Designing a minibinder against a Campylobacter hemerythrin-like protein, one step at a time

The target is the hemerythrin-like metal-binding domain protein from Campylobacter, and the binder is a 64-residue minibinder. The chemical problem is a mixed surface. Greasy patches sit right beside charged side chains, so a binder has to bury carbon without stranding charge. Everything said here about structure or binding is computed, and nothing has been measured.

Target sequence: MVPSWDDKYSIGNSDIDLQHQKLFDLAKKSFIYANKNVSREEIRGIVAEFFEYMKEHFKDEQEYMELIGYPYLHEHTMIHKDIIASMAGLIKTAKNVNDLKENLLLIAEKWLVEHILKEDAKIEKWRQANLEHAENELIEEQPKQYKYTCGCPNKIHLVPPYIHEKIVEGKKFSCMTCKVVIKIKLS
Starting binder sequence: MASELLRALRRLRRRRDRLPEGSSLRREVERQIYNVQLYAISGGYRKGFAVPEQVRQALQFEEV

Computed backbone of the complex, before any changes:
Amino acid sequence: MVPSWDDKYSIGNSDIDLQHQKLFDLAKKSFIYANKNVSREEIRGIVAEFFEYMKEHFKDEQEYMELIGYPYLHEHTMIHKDIIASMAGLIKTAKNVNDLKENLLLIAEKWLVEHILKEDAKIEKWRQANLEHAENELIEEQPKQYKYTCGCPNKIHLVPPYIHEKIVEGKKFSCMTCKVVIKIKLS
Amino acid sequence: MASELLRALRRLRRRRDRLPEGSSLRREVERQIYNVQLYAISGGYRKGFAVPEQVRQALQFEEV
Repeated sequence: MVPSWDDKYSIGNSDIDLQHQKLFDLAKKSFIYANKNVSREEIRGIVAEFFEYMKEHFKDEQEYMELIGYPYLHEHTMIHKDIIASMAGLIKTAKNVNDLKENLLLIAEKWLVEHILKEDAKIEKWRQANLEHAENELIEEQPKQYKYTCGCPNKIHLVPPYIHEKIVEGKKFSCMTCKVVIKIKLS
Repeated sequence: MASELLRALRRLRRRRDRLPEGSSLRREVERQIYNVQLYAISGGYRKGFAVPEQVRQALQFEEV
């Protein structure tokens, strides 16, 4: 039986948490439909919705893991790939409505909810272990800077030394907004 | 903001990879990558915390 969403399952990212909540809802819907007399088309619709939303969720979660520097990103991504491939295989080989129902229940309980409760929880555990250090480090940084201008009115870029040195060496950098090559402001 | 941070992180990694291992310039880029990741770990971009200066710079310009 799929548990209801609980804040203890949060991984500290509100967008990902909303996706997890939606996946829990889809899993509960799947259990309801598996115990009803439903058409093949109805059950295929739920399977398709589940599959597409899960792919979107895995992509967003992988980007989150990349952004925070989660050290087990590759291993986690391989688990995602295995789940997707297994789902695709089950959908392709389903012969009847009962196969689809059995596949949907397997996916919902064993592959998705267990993944969220076990593997995704490791992401938040790792983030929490690093949270205090991250907050302390961010408070203390005030790097040396060089002032540069672009084509934007009144915009000053504060450029770190290594970029300044590259510009002196002949490399060119452009403002992301106006696309004009930035130039040092001599004051 | 999160998507901009990820793009900035990817740009910084490309800059890092073009610099000699052990060089002082590469170490500075590695520090900037680390600072972007620390900011993401803290959730600052979701909580409205001040954007660290090195992160702000990565968001404002790119190598041509």

On the target, Leu67, Ile68, Ala134 and Leu138 form a greasy helical surface fringed by Glu63, Glu66, Glu135 and Glu137. Further along, Val159, Ile163 and Phe173 line a second greasy pocket, with Lys171 and Lys172 nearby. The starting binder lays two helices on the first area, with Leu6, Leu9, Ala40 and Ile41 facing it. It puts Phe61 into the second, where a short strand also pairs with the target's backbone. This design is the first running best.

1. The first step is L6V, on helix 1 of the binder. Binding outlook: likely neutral, so the running best stays. Leu6 rests on the target's Glu63, Glu66 and Leu67, while Val6 keeps only Leu67. The binder's Arg10 gains a salt bridge with Glu63, which may help offset the smaller greasy contact.

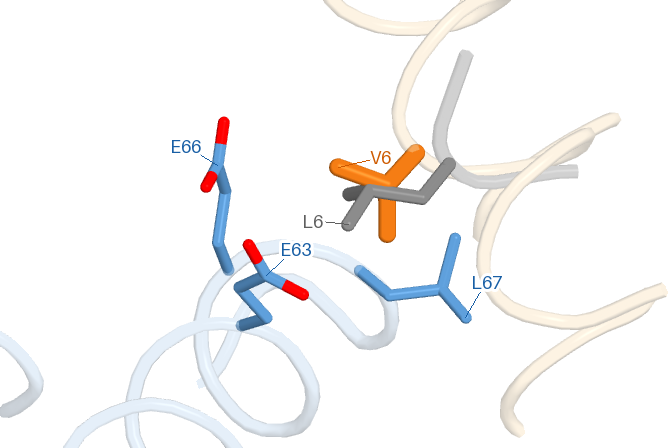
Close-up of L6V, with the old side chain in gray, the new one in orange and target residues Glu63, Glu66 and Leu67 in blue. Dashes in these pictures mark polar contacts in a single prediction; the discussion ignores those that don't recur across predictions.

2. This step pairs L59K, in the loop before the strand, with E63V, on the strand. Predicted engagement of the target by the double variant persists about unchanged, and the running best is kept. Leu59 only grazes Met176, and Lys59 finds no steady partner. Glu63 has a salt bridge with Lys171 and lies against Phe173; Val63 makes only light contact there. The model seems to tolerate losing that charge pair, at least alongside L59K.

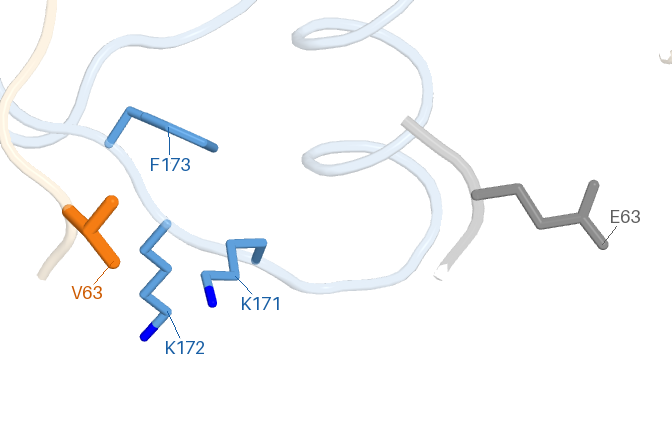
Close-up of E63V, with the old binder laid onto the new pose, near target residues Lys171, Lys172 and Phe173.

3. Next come V36E and S42D, both on helix 2. Introducing them together is predicted to lower affinity for the target by a large margin, so neither is carried forward. Val36 has no steady target contact, and Ser42 sits lightly against Arg127, Leu131, Ala134, Glu135 and Leu138. The new pose is too uncertain to read contacts from. A larger, charged side chain beside Leu131 and Leu138 may suit position 42 poorly, but the pair doesn't show which substitution matters.

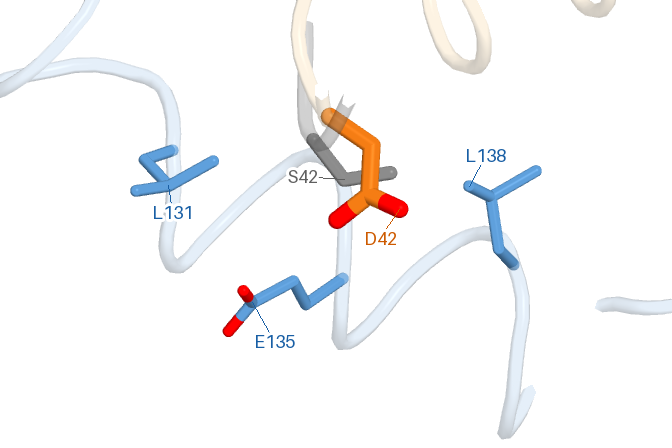
Close-up of S42D, near target residues Leu131, Glu135 and Leu138.

4. Four substitutions arrive at once: L6M, I41E, F61L and E62S. The predicted outcome for engagement of the target is a large loss, and the running best stands. Ile41 is buried among Ile68, Trp126, Asn130 and Ala134, and Phe61 fills the pocket formed by His157, Val159, Ile163, Phe173 and Ile182. Glu62 touches Met176 and pairs with Ser174 through its backbone. No reliable pose replaces these contacts. A negative charge at 41 among greasy neighbors is a plausible cost, though nothing here isolates it.

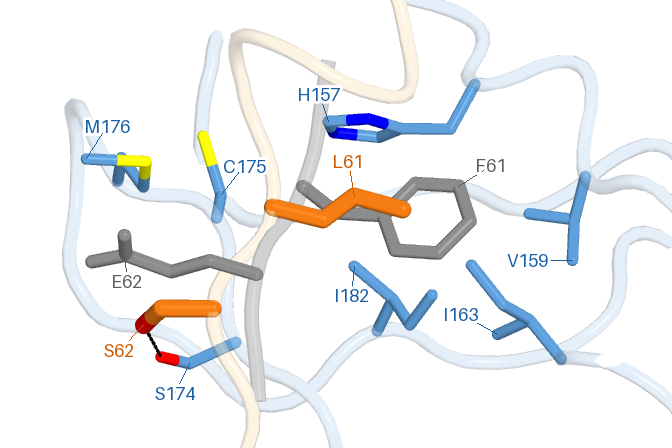
Close-up of F61L and E62S, near target residues His157, Val159, Ile163, Ser174, Cys175, Met176 and Ile182.

5. Q37K is a single substitution on helix 2. Binding outlook: likely negative, so Gln37 stays. Gln37 lies on the target's Ile68, whereas Lys37 shifts to Gly69. Elsewhere, the binder's Arg15, Leu25 and Val29 lose contacts with Tyr162. The likely reason is that lysine gives up the greasy contact with Ile68 without finding a charged partner.

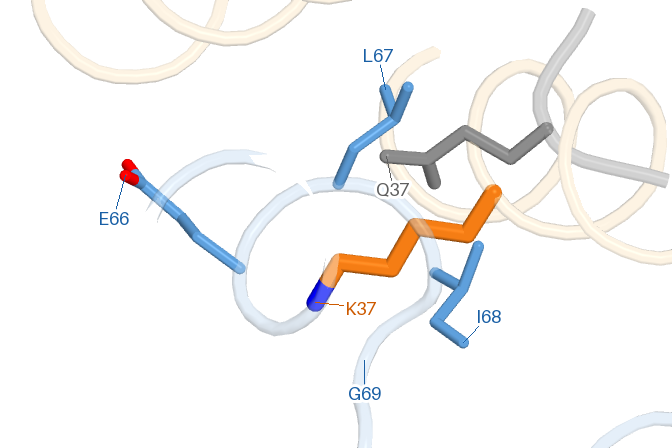
Close-up of Q37K, near target residues Glu66, Leu67, Ile68 and Gly69.

6. This step combines L38Y on helix 2 with E62D on the strand. Predicted engagement of the target persists about unchanged, and the running best stays as it was. Leu38 touches Ala134, Glu137 and Leu138; Tyr38 keeps Ala134 and Leu138 but swaps Glu137 for Glu135. Asp62 keeps both the backbone pairing with Ser174 and the contact with Met176. The aromatic ring apparently fits at 38 without adding a clear benefit.

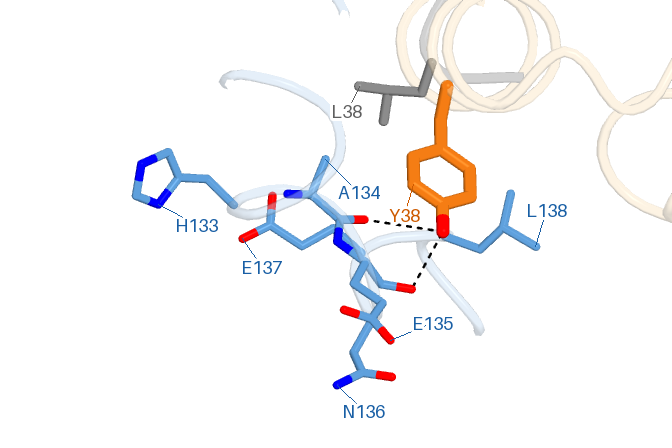
Close-up of L38Y, near target residues His133, Ala134, Glu135, Asn136, Glu137 and Leu138.

7. L9Y on helix 1 and E63D on the strand are tried together. Introducing the pair is predicted to lower affinity for the target, and neither is kept. Leu9 sits on Glu66 and Leu67, but Tyr9 keeps only Glu66. Asp63 loses the salt bridge with Lys171 and merely brushes Lys172 and Phe173. Since E63V also loses that salt bridge at no clear predicted cost, the loss of Leu67 contact at position 9 is the likelier problem, though it isn't proven.

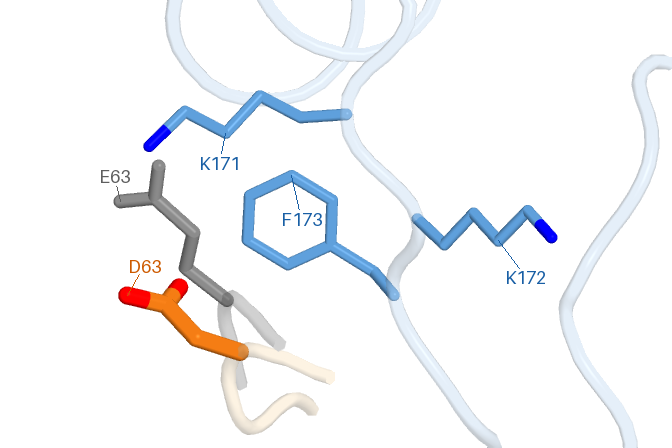
Close-up of E63D, near target residues Lys171, Lys172 and Phe173.

8. L25R and I41Y both fall on helix 2. The predicted outcome for engagement of the target is a loss, so the running best holds. Leu25 rests on Tyr162, while Arg25 ends up near Lys171, a like charge. Tyr41 still contacts Trp126, Asn130 and Ala134 and adds hydrogen bonds to the backbone of Arg127 and Asn130, but it lets go of Ile68. Repulsion at 25 is a reasonable suspect; the two effects aren't separated.

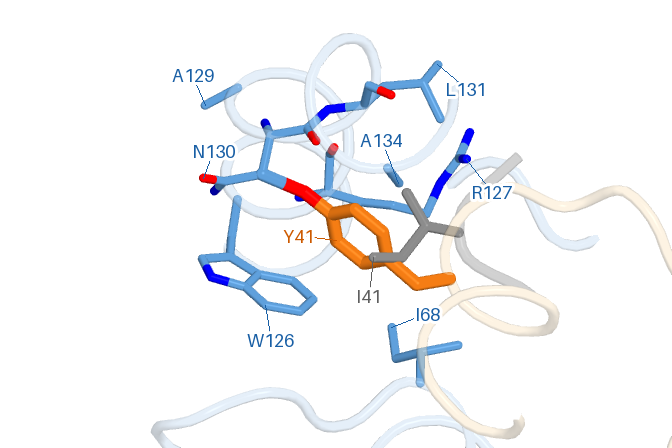
Close-up of I41Y, near target residues Ile68, Trp126, Arg127, Ala129, Asn130, Leu131 and Ala134.

9. L38A is tested alone. Binding outlook: likely positive, and Ala38 becomes part of the running best. Leu38 covers Ala134, Glu137 and Leu138, and Ala38 keeps the first and last of these. Around it, the binder's Tyr34 now lies against His133 and Glu137, and Ile41 reaches Leu131. The smaller side chain probably lets its neighbors settle closer.

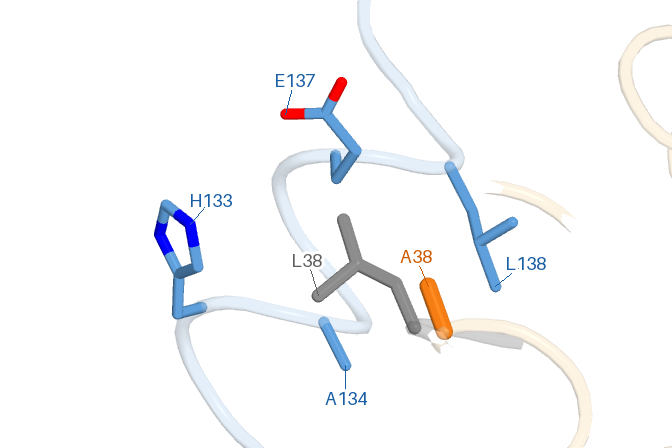
Close-up of L38A, near target residues His133, Ala134, Glu137 and Leu138.

10. A2M, near the start of the binder, joins Q37R on helix 2. Predicted engagement of the target persists about unchanged, and neither is carried forward. Met2 gains contact with Tyr64 and Leu67. Arg37 holds Ile68, touches Gly69 and hydrogen-bonds to the backbone of Glu66. Against that, Tyr34 loses His133, Ala40 loses Ile68 and Ile41 loses Leu131, so gains and losses may roughly cancel.

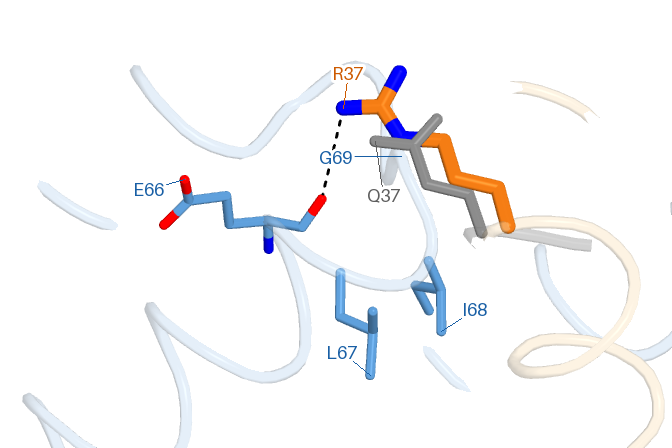
Close-up of Q37R, near target residues Glu66, Leu67, Ile68 and Gly69.

11. Here V29L, A40I, F61Y and E63V go in together. Introducing all four is predicted to lower affinity for the target by a large margin, and all are dropped. Ala40 sits snugly on Leu67 and Ile68, Phe61 fills its greasy pocket, Glu63 touches Phe173, and Val29 has no steady contact. The new pose is too uncertain to compare. Extra bulk at 40 or a hydroxyl in the Phe61 pocket could each hurt, but the blame can't be assigned.

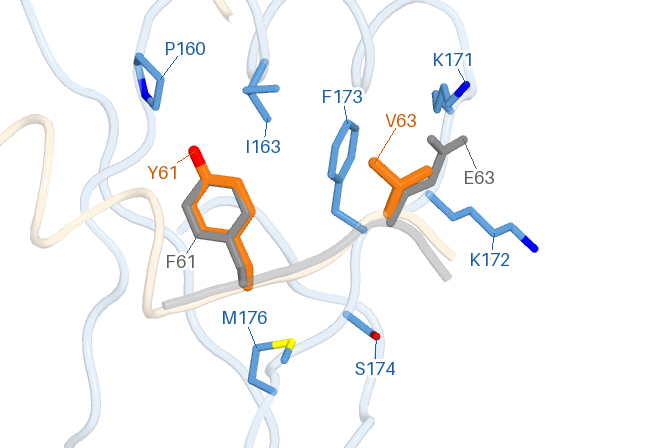
Close-up of F61Y and E63V, near target residues Pro160, Ile163, Lys171, Lys172, Phe173, Ser174 and Met176.

12. S42N puts helix 2's Ser42 on trial by itself. The predicted outcome for engagement of the target is a loss, so serine stays. Asn42 touches the target as lightly as Ser42 did, trading Leu138 for Ala134. Nearby, Gln37 loses Ile68, and Gln54 loses its hydrogen bond to the backbone of Leu138. Asparagine is larger than serine, which may be enough to disturb a close fit.

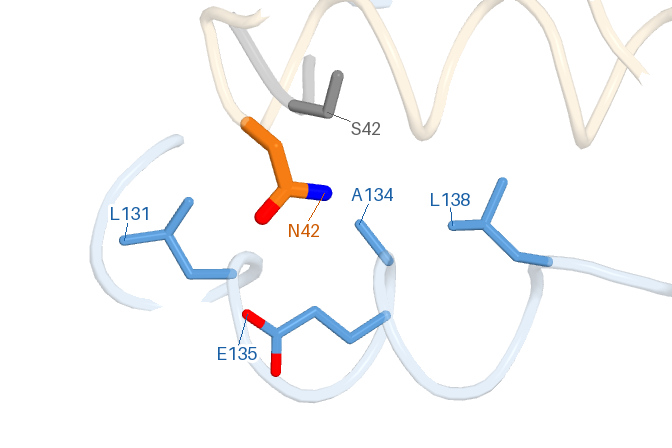
Close-up of S42N, near target residues Leu131, Ala134, Glu135 and Leu138.

13. Y45E and E53D are both loop substitutions. Binding outlook: likely positive, and both join the running best. Tyr45 lies on Leu67, while Glu45 has no steady contact. Asp53 touches Leu158 more lightly than Glu53 does. The binder's Phe49 gains Glu135 and Leu138, yet Pro52 and Gln54 lose contact with Leu138. These contacts don't clearly explain the gain.

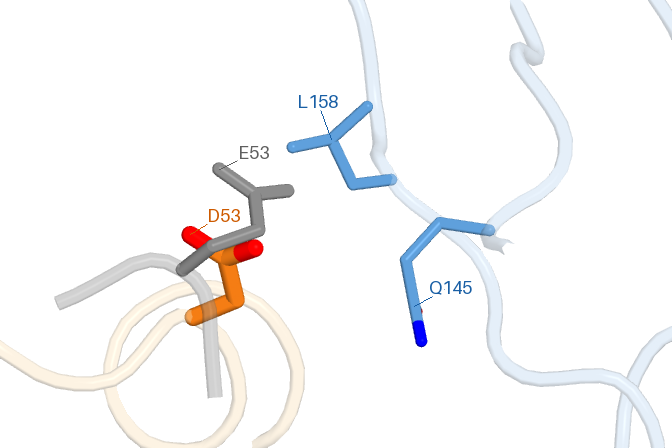
Close-up of E53D, near target residues Gln145 and Leu158.

14. Four substitutions are made here: S3R and L5K on helix 1, Q37N on helix 2 and D53R in the loop. Predicted engagement of the target intensifies, and all four are carried forward. Arg3 has no steady contact, and Lys5 touches Leu67 only lightly. Asn37 keeps Ile68 and adds a hydrogen bond to the backbone of Leu67, while Arg53 moves onto Gln145. Glu28 also reaches Pro160 and Ile163. Asn37 looks well suited to its spot, but the credit belongs to the group.

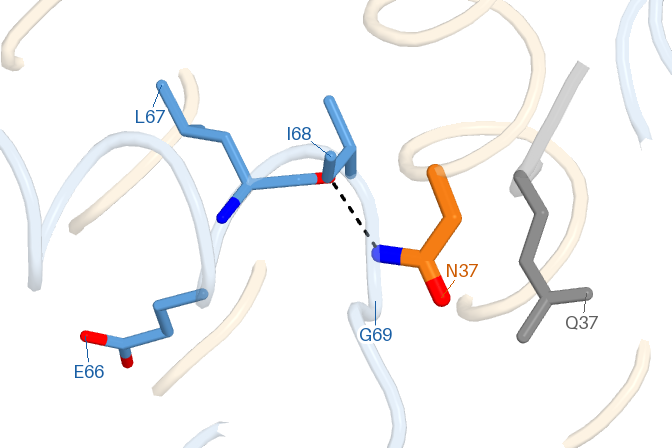
Close-up of Q37N, near target residues Glu66, Leu67, Ile68 and Gly69.

15. The last step pairs E28A on helix 2 with F49H in the loop. Introducing both is predicted to lower affinity for the target by a large margin, so the running best is unchanged. Glu28 touches Pro160 and Ile163, whereas Ala28 meets Tyr162 instead. Phe49 covers Glu135 and Leu138, and His49 has no steady contact. Losing the greasy aromatic at 49 is a likely cost, though E28A may share it.

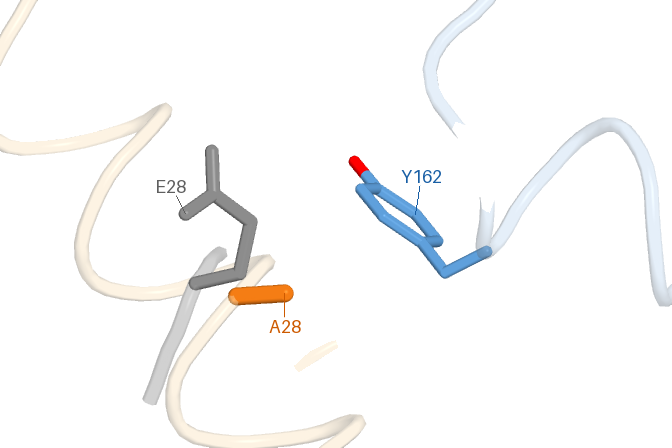
Close-up of E28A, with the old binder laid onto the new pose, near target residue Tyr162.

The overall best is therefore the design from step 14, carrying S3R, L5K, Q37N, L38A, Y45E and E53R relative to the start. It is predicted to bind far better than the starting design.

Final binder sequence: MAREKLRALRRLRRRRDRLPEGSSLRREVERQIYNVNAYAISGGERKGFAVPRQVRQALQFEEV

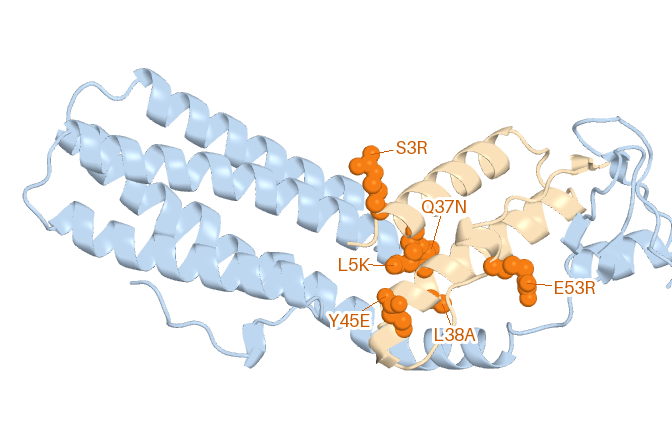
The whole final complex, with the target in pale blue, the binder in pale orange and the side chains that differ from the start as orange spheres.

What does this target want from a binder? The predictions favor greasy side chains at 6, 9 and 41 over Leu67, Ile68 and Ala134. Valine is tolerated at 6, while tyrosine at 9 or 41 appears only in pairs that lose. Small residues look right at 38 and 42: alanine beats leucine at 38, and asparagine alone is worse than serine at 42. Position 37 should keep its hold on Ile68, which asparagine and arginine do and lysine doesn't. Phe61 fills the second greasy pocket, and both sets of substitutions that alter it fare far worse, though always in company. The backbone pairing at 62 survives a change to aspartate, and the salt bridge at 63 seems helpful rather than essential. Phe49 is worth keeping, with the doubt that E28A came along with its loss. Avoid placing positive charge at 25 near Lys171, and be wary of negative charge at 41 or 42. At the rim, polar or charged residues at 3, 5, 45 and 53 are compatible with predicted gains, even where they touch little.